How does a small helical protein grip a surface where greasy side chains lie among acids and amides? Covering the former sheds water favorably, while covering the latter is costly unless they find new polar partners. This site on a pectinesterase inhibitor domain-containing protein from Salicaceae poses that problem to an 89-residue minibinder.

Target sequence: MKPVTSFFLFSATLSLTFFFHPSVAKGSTNLIQEVCTKTHNKVNCVASLESNPDSKQANLQQLGIIALNLASTKATNTSLYIKTTLLSNKTLGPVNEQALEDCSDQYLDAIQQLDDSLAALLANATNDVRAWVRAAVADVESCENGFKKQVPGQQMLLSSRNAVFRQLCNNVLVINKLLSQTSAGSN

Starting binder: SEEDKQLAKKLRLEKYLTEITIKALEKLKIILEEGRKDKTDNSERAKIRRRFWERYKPGGDIFGMLEAAKEYLEERVEEIEAMQEELAQ

Here is the predicted structure of the unmutated complex.
């Protein structure tokens, strides 16, 4: 098993070095549209994936990597936003501070789940990608639900960011499902 | 030129994906080390990490291989950056 396992890791690395194949780029715009038709919100999916305009040249696996990095970046930026903007507010009461610190912890755990997902994606372990991405979504849902319980009657400060994060994760799950179907069809 | 514009797009995409892969290799080293060392955590995440350790551990110096892959990709980023600078002139 070891040569196969090591080969998967190096194969993923080598696939990235072949970006200069013009025929690979030829369907990337149609690919983003095709992927996003399978999401709940096609318009937001397309806007997210095309936020890096070079994504139009990506194949399905590369698009999965891009989508996963978008989710991870959003989680990292939200964790930073909580720490540097929300928790720096000296007028917060201790209940608000605890709720936001709990959300910061949930986002840090979500980032670790997405890091594990990226490793799984590079190893073509689509069942593990699904499990870790769903765990990252659950972390952020716990953040939102925990905040509502601890600070009832307050506007949820993170609801918009949480919603964007969930959609970015859902884009990953759609791409991962397509990757798993492509592998099964290649038998 | 049109050829320069296409090369610039390909270089930006390659750099972007290469930098993501470098970050992933750093994290993968940590994940594998934790899967190697932690035998008692019963969480699903820890179980998956132990499975990754067992999948990659057989076959030699996996940490040396990951570090070599990371160094190769870091050199590639420098090469891409040099090409981008030349293209921008």
């Amino acid at each position: 098993m070891k040569p196969v396992t090591s080969f998967f890791l190096f194969s993923a690395t080598l696939s990235l070095t072949f970006f200069f194949h013009p025929s690979v780029a030829k369907g990337s715009t149609n690919l983003i549209q095709e992927v996003c038709t399978k999401t709940h919100n096609k318009v937001n999916c397309v806007a997210s994936l095309e936020s890096n305009p070079d994504s139009k040249q990506a194949n399905l696996q590369q698009l999965g990597i891009i989508a996963l990095n978008l989710a991870s970046t959003k989680a990292t930026n939200t964790s930073l936003y909580i720490k540097t903007t929300l928790l720096s507010n000296k007028t917060l009461g201790p209940v608000n501070e605890q709720a936001l610190e709990d959300c910061s912890d949930q986002y840090l755990d979500a980032i670790q789940q997405l890091d594990d997902s990226l490793a799984a994606l590079l190893a073509n372990a689509t069942n593990d990608v699904r499990a870790w991405v769903r765990a990252a979504v659950a972390d952020v849902e716990s953040c939102e639900n925990g905040f509502k319980k601890q600070v009832p009657g307050q506007q949820m400060l993170l609801s918009s960011r949480n919603a964007v994060f969930r959609q970015l994760c859902n884009n990953v799950l759609v791409i991962n499902k397509l990757l798993s179907q492509t592998s099964a069809g290649s038998n | 030129s049109e050829e320069d514009k296409q090369l610039a797009k390909k270089l930006r995409l390659e750099k972007y994906l290469t930098e993501i892969t470098i970050k992933a290799l750093e994290k993968l080293k940590i994940i594998l080390e934790e899967g190697r060392k932690d035998k008692t955590d019963n969480s699903e995440r820890a179980k998956i990490r132990r499975r990754f350790w067992e999948r990659y551990k057989p076959g030699g110096d996996i940490f040396g291989m990951l570090e070599a892959a990371k160094e190769y990709l870091e050199e590639r980023v420098e090469e891409i950056e040099a090409m981008q600078e030349e293209l921008a002139q």

All structures and binding effects described here are computed, and none is measured. Every mutation is in the binder.

## Trial 1: Leu13Phe

Leu13, in helix 1, rests against target Asp54 and Gln57. What does an aromatic ring do here?

Prediction: Leu13Phe outperforms the start in silico and becomes the running best. The ring keeps Asp54 and trades Gln57 for target Ala58, Gln62 and Ile66, probably filling the space between loop and helix more fully.

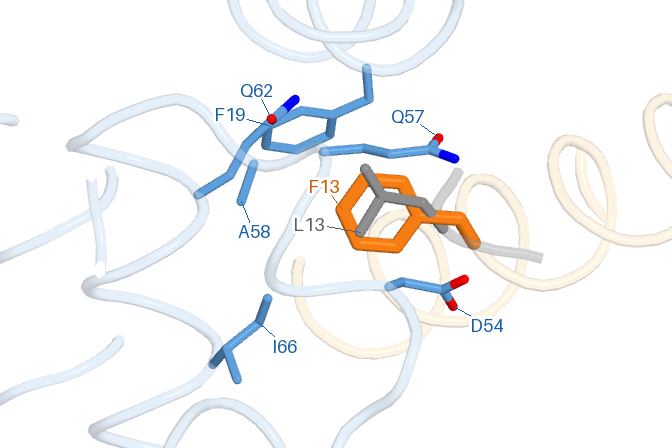
Leu13Phe, with the old side chain gray, the new one orange, and target residues including Asp54, Ala58, Gln62 and Ile66 blue. Dashes in these pictures mark polar contacts in a single prediction; a bond that most other predictions lack is treated as absent in the text.

## Trial 2: Ala24Met

Ala24, in helix 1, meets target Leu118 and Leu122. Is there room for methionine?

Prediction: With Ala24Met, predicted binding is essentially unchanged, and alanine stays. Methionine adds target Ile65 and Leu121, but binder Tyr16 loses its hydrogen bond to target Asn69, so gains and losses may cancel.

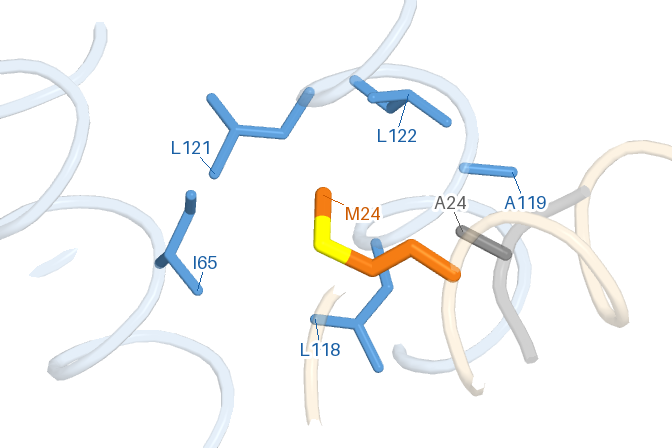
Ala24Met beside target Ile65, Leu118, Leu121 and Leu122.

## Trial 3: Lys27Arg

Lys27, in helix 1, forms a salt bridge with target Asp116, hydrogen-bonds to Gln112 and touches Asp115 and Ala119. Does it matter which side chain carries the charge?

Prediction: Lys27Arg ranks far higher and is carried forward. The binder shifts, and arginine pairs with both Asp115 and Asp116. Its broad guanidinium group plausibly serves neighboring acids better than lysine's single amine.

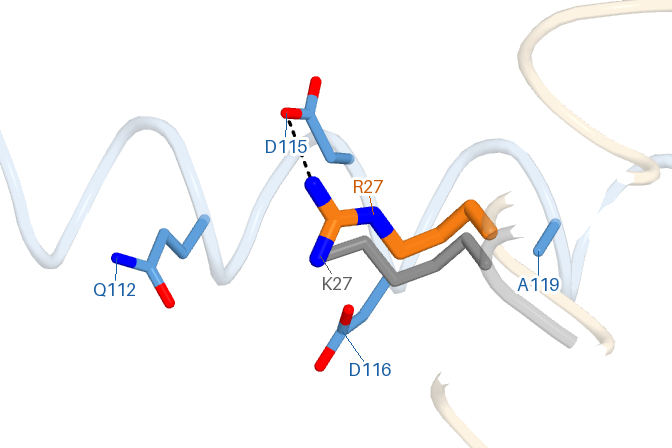
Lys27Arg with target Gln112, Asp115, Asp116 and Ala119.

## Trial 4: Tyr56Leu

Tyr56, in helix 2, lies against target Phe8 and Ala125. Can leucine do the same job?

Prediction: Predicted binding is much weaker with Tyr56Leu, so tyrosine stays. Leucine makes no lasting contact with the target, suggesting that the ring's reach and flat face matter.

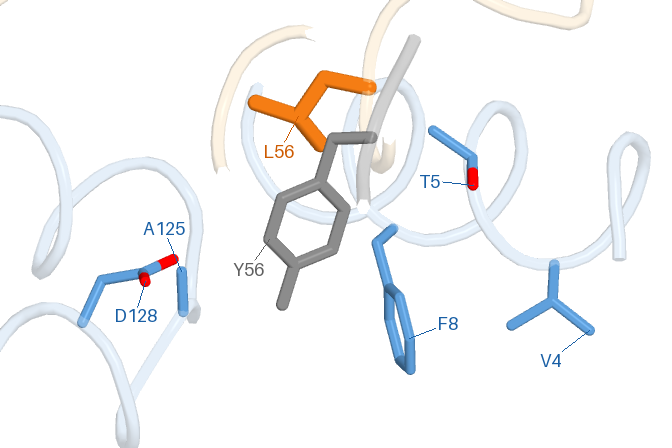
Tyr56Leu near target Phe8 and Ala125.

## Trial 5: Leu17Tyr

Leu17, in helix 1, touches target Phe19 and Gln62. How does tyrosine fare beside that aromatic neighbor?

Prediction: Leu17Tyr ranks lower and is set aside. Tyrosine keeps both partners and adds target Ile65, while binder Glu14 loses target Phe20. The ring may crowd its surroundings even as it touches more of them.

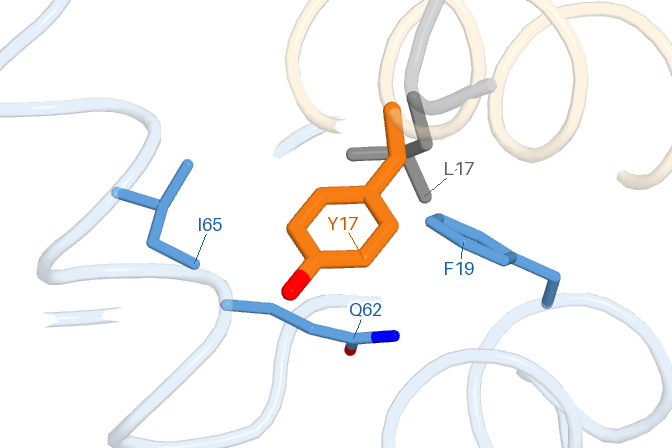
Leu17Tyr with target Phe19, Gln62 and Ile65.

## Trial 6: Ala24Leu

Binder Ala24 still faces target Leu118 and Leu122. What happens when another leucine joins them?

Prediction: Ala24Leu underperforms the running best by a wide margin in silico. The binder moves, and the new side chain touches only Leu118. Branched leucine probably cannot bend into the space as flexible methionine can.

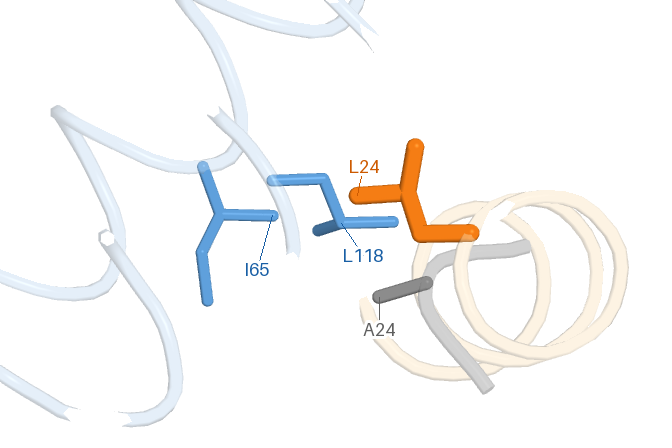
Ala24Leu near target Ile65 and Leu118, with the old binder laid onto the new pose.

## Trial 7: Phe52Trp

Phe52, in helix 2, contacts target Phe8, Asp128 and Trp132. What follows from a larger ring bearing an NH group?

Prediction: Predicted binding is improved, and Phe52Trp joins the running best. With the binder repositioned, tryptophan keeps Trp132, exchanges Phe8 for target Ala120 and Ala123, and hydrogen-bonds to Asp128. Indole seems to satisfy both the nonpolar patch and the acid beside it.

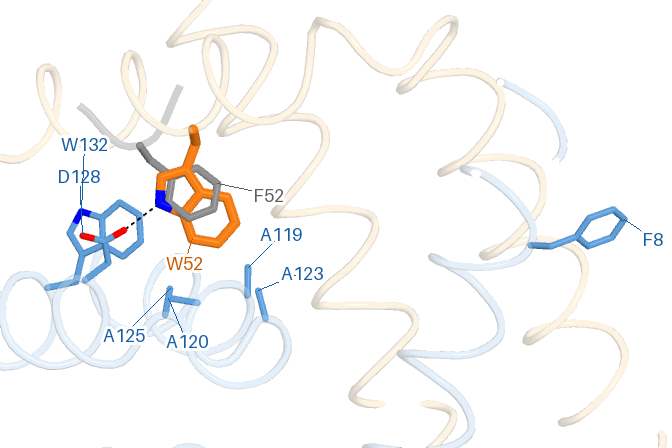
Phe52Trp among target Ala120, Ala123, Asp128 and Trp132.

## Trial 8: Leu17Ile

Binder Leu17 now lies against target Phe18 and Gln62. Is its isomer interchangeable with it?

Prediction: Leu17Ile gives weaker predicted binding, and leucine remains. The pose changes, and isoleucine retains only Gln62. Branching next to the backbone may keep it from reaching the target's aromatic ring.

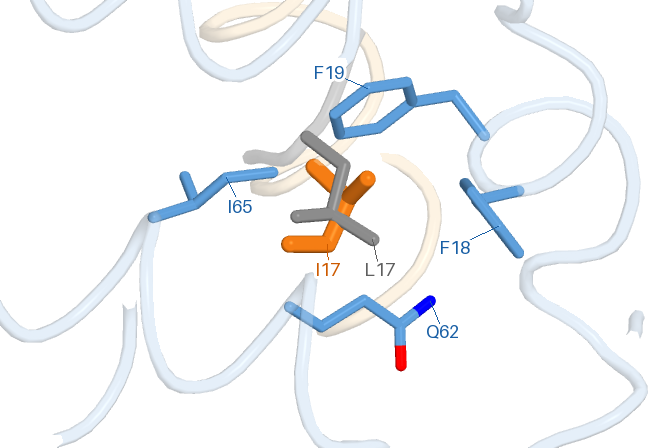
Leu17Ile beside target Phe18, Phe19 and Gln62.

## Trial 9: Phe13Ile

Binder Phe13 spans target Asp54, Gln57, Ala58, Gln62 and Ile66. How does a compact hydrophobic side chain compare?

Prediction: Phe13Ile ranks far lower and is dropped. The binder settles differently, with isoleucine touching Asp54 alone. Since leucine also trails phenylalanine, this position appears to need the ring's breadth.

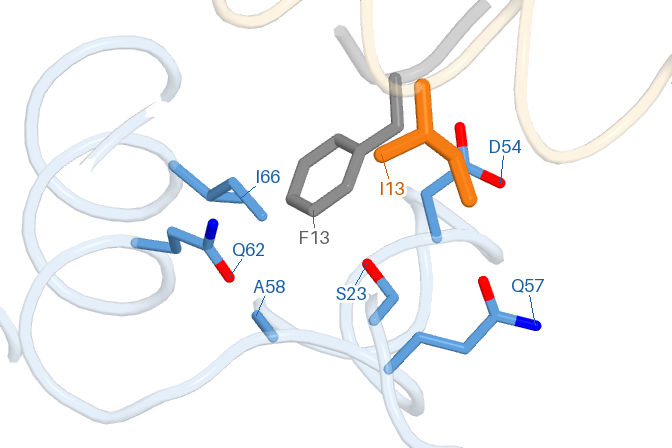
Phe13Ile with target Asp54, Gln57, Ala58, Gln62 and Ile66.

## Trial 10: Arg27Asn

Binder Arg27 now pairs with target Asp116, leans on Asp115 and hydrogen-bonds to the Gln112 backbone. What if a short, neutral amide replaces it?

Prediction: Arg27Asn ranks about level, so arginine stays. Asparagine hydrogen-bonds to Asp116 and the Asp115 backbone, while binder Arg45 gains a hydrogen bond to Gln112. Well-placed polar contacts can apparently stand in for the charge.

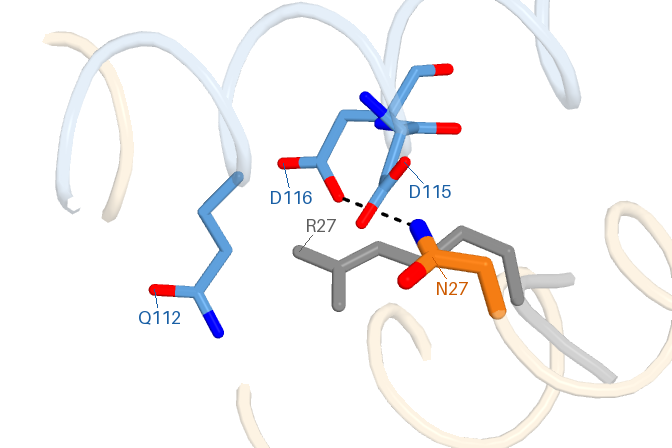
Arg27Asn facing target Gln112, Asp115 and Asp116.

## Trial 11: Met65Ile

Met65, in helix 3, touches target Phe7. Does a shorter, stiffer side chain make a difference?

Prediction: Met65Ile leaves predicted binding about the same and is not kept. Isoleucine loses Phe7 and only grazes target Ser6, which suggests that the methionine contact contributes little.

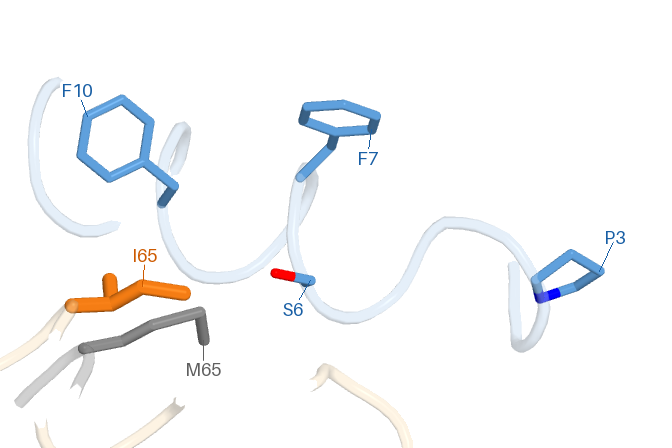
Met65Ile near target Ser6, Phe7 and Phe10.

## Trial 12: Ile20Ser

Ile20, in helix 1, sits against target Ile65, Asn69 and Leu118. What comes of exchanging its bulk for a small hydroxyl?

Prediction: Predicted binding is stronger, and Ile20Ser enters the running best. Serine gives up that packing and hydrogen-bonds to Asn69, while binder Arg12 gains contact with target Pro53. A polar partner for the amide, or relief from crowding, may outweigh the lost hydrophobic contact.

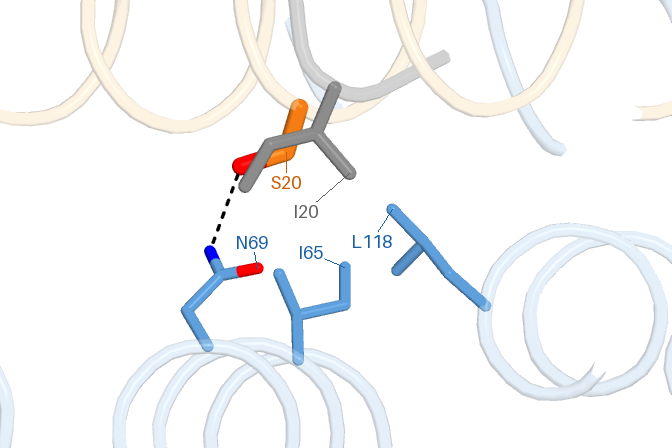
Ile20Ser with target Ile65, Asn69 and Leu118.

## Trial 13: Leu17Trp

In the running best, binder Leu17 meets target Phe19 and Gln62. How does the largest side chain fit here?

Prediction: With Leu17Trp, predicted binding is sharply reduced, so leucine stays. Tryptophan adds target Ile65 and Ile66, but binder Phe13 loses target Ala58 and binder Arg12 loses target Pro53. Its bulk probably disturbs the neighboring packing.

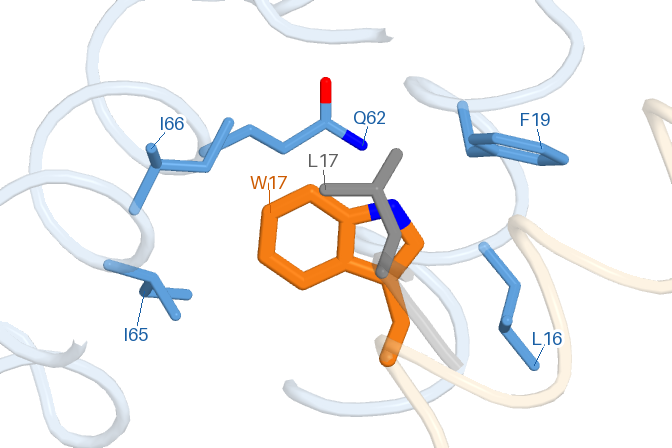
Leu17Trp among target Phe19, Gln62, Ile65 and Ile66.

## Trial 14: Leu73Ile

Leu73, in helix 3, has no consistent contact with the target. Does its shape matter indirectly?

Prediction: Leu73Ile ranks alongside the running best and is not adopted. Isoleucine likewise finds no stable partner on the target, which probably explains the even result.

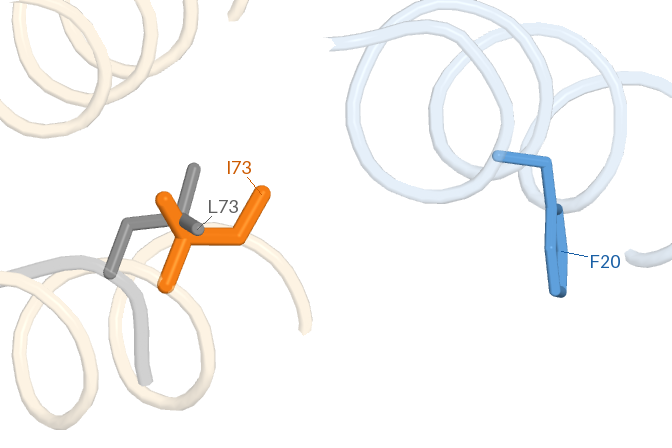
Leu73Ile with target Phe20.

## Trial 15: Ala24Ile

Binder Ala24 now nestles against target Leu118, Ala119 and Leu122. What does isoleucine make of this patch?

Prediction: Ala24Ile underperforms in silico, and alanine is retained. Isoleucine reaches the same partners, while binder Lys23 loses Leu118 and binder Arg12 loses target Pro53. As with leucine, branched bulk may hold the helix slightly away.

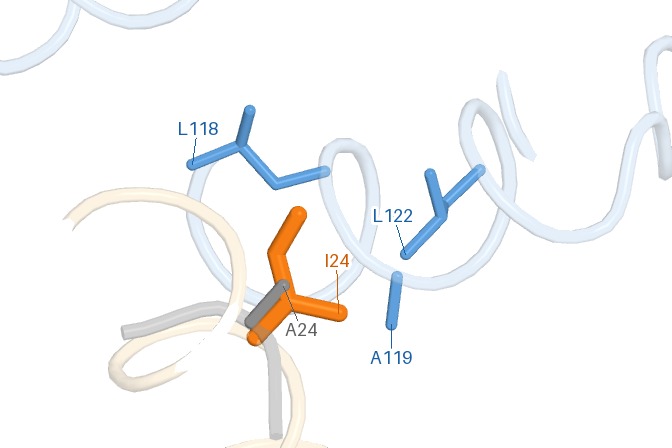
Ala24Ile against target Leu118, Ala119 and Leu122.

## Trial 16: Arg27Leu

Binder Arg27 lies along target Gln112 and Asp115 and forms a salt bridge with Asp116. Can a purely nonpolar side chain serve?

Prediction: Predicted binding is reduced by Arg27Leu, so arginine remains. Leucine touches only Asp115. Unlike asparagine, it offers the acids no hydrogen bonds, a likely reason why these neutral replacements fare differently.

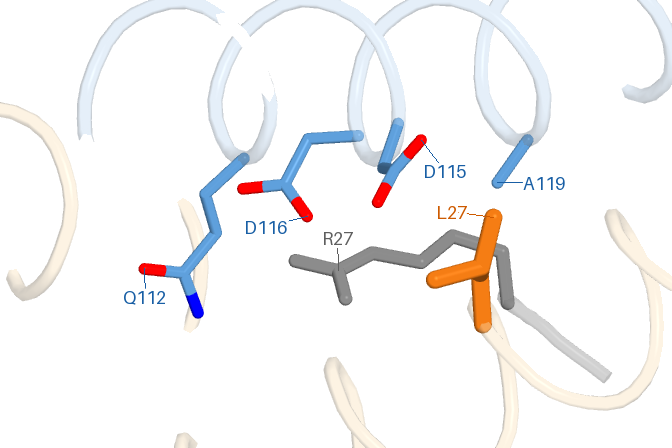
Arg27Leu beside target Gln112, Asp115 and Asp116.

## Trial 17: Ser20Phe

Binder Ser20 hydrogen-bonds to target Asn69. How does aromatic packing weigh against that bond?

Prediction: Ser20Phe ranks lower, and serine stays. Phenylalanine loses the bond and covers target Ile65, Asn69 and Leu118, as isoleucine does. Both hydrophobic residues trail serine, pointing to a preference for something small and polar.

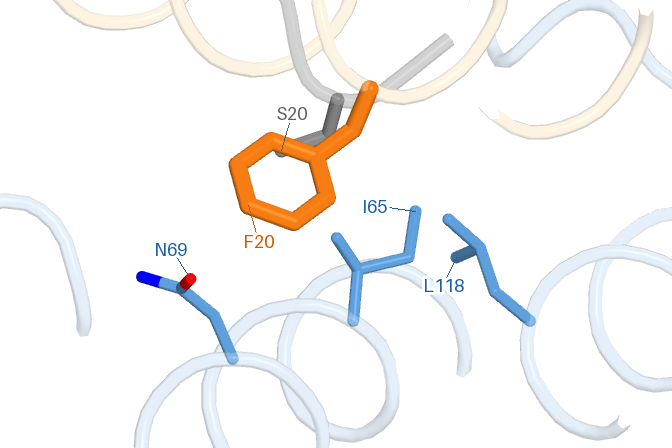
Ser20Phe with target Ile65, Asn69 and Leu118.

## What this target wants

The best design overall carries Leu13Phe+Ile20Ser+Lys27Arg+Phe52Trp. It ranks far higher than the start, and its interface is predicted with confidence.

Final binder: SEEDKQLAKKLRFEKYLTESTIKALERLKIILEEGRKDKTDNSERAKIRRRWWERYKPGGDIFGMLEAAKEYLEERVEEIEAMQEELAQ

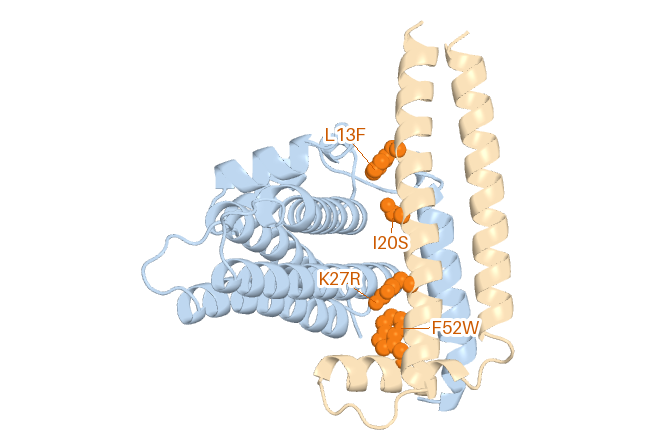
The final complex, with the target pale blue, the binder pale orange and side chains that differ from the start as orange spheres.

On binder helix 1, the predictions favor chemistry matched to each patch. Position 13 suits a phenyl ring spanning target Asp54 to Ile66, position 17 suits leucine, and position 20 suits a small hydrogen-bonding partner for target Asn69. Alanine is enough at 24, though methionine is tolerated. Position 27 needs polar contacts with the acidic patch at target Asp115 and Asp116, which arginine and asparagine supply about equally well.

On helix 2, they favor tryptophan at 52, against target Asp128 and Trp132, and tyrosine at 56, against target Phe8. Binder Arg45, Arg49 and Arg51 form modelled salt bridges with target Asp109, Asp116 and Asp128, respectively, although no trial tests them. The helix 3 mutations make little difference.

The predictions disfavor replacing the rings at binder positions 13 and 56 with aliphatic side chains, placing large rings or isoleucine at 17, adding branched bulk at 24, and putting hydrophobic residues at 20 or 27. Touching more of the target does not by itself strengthen predicted binding: a side chain seems to help when its shape and polarity suit the patch it covers.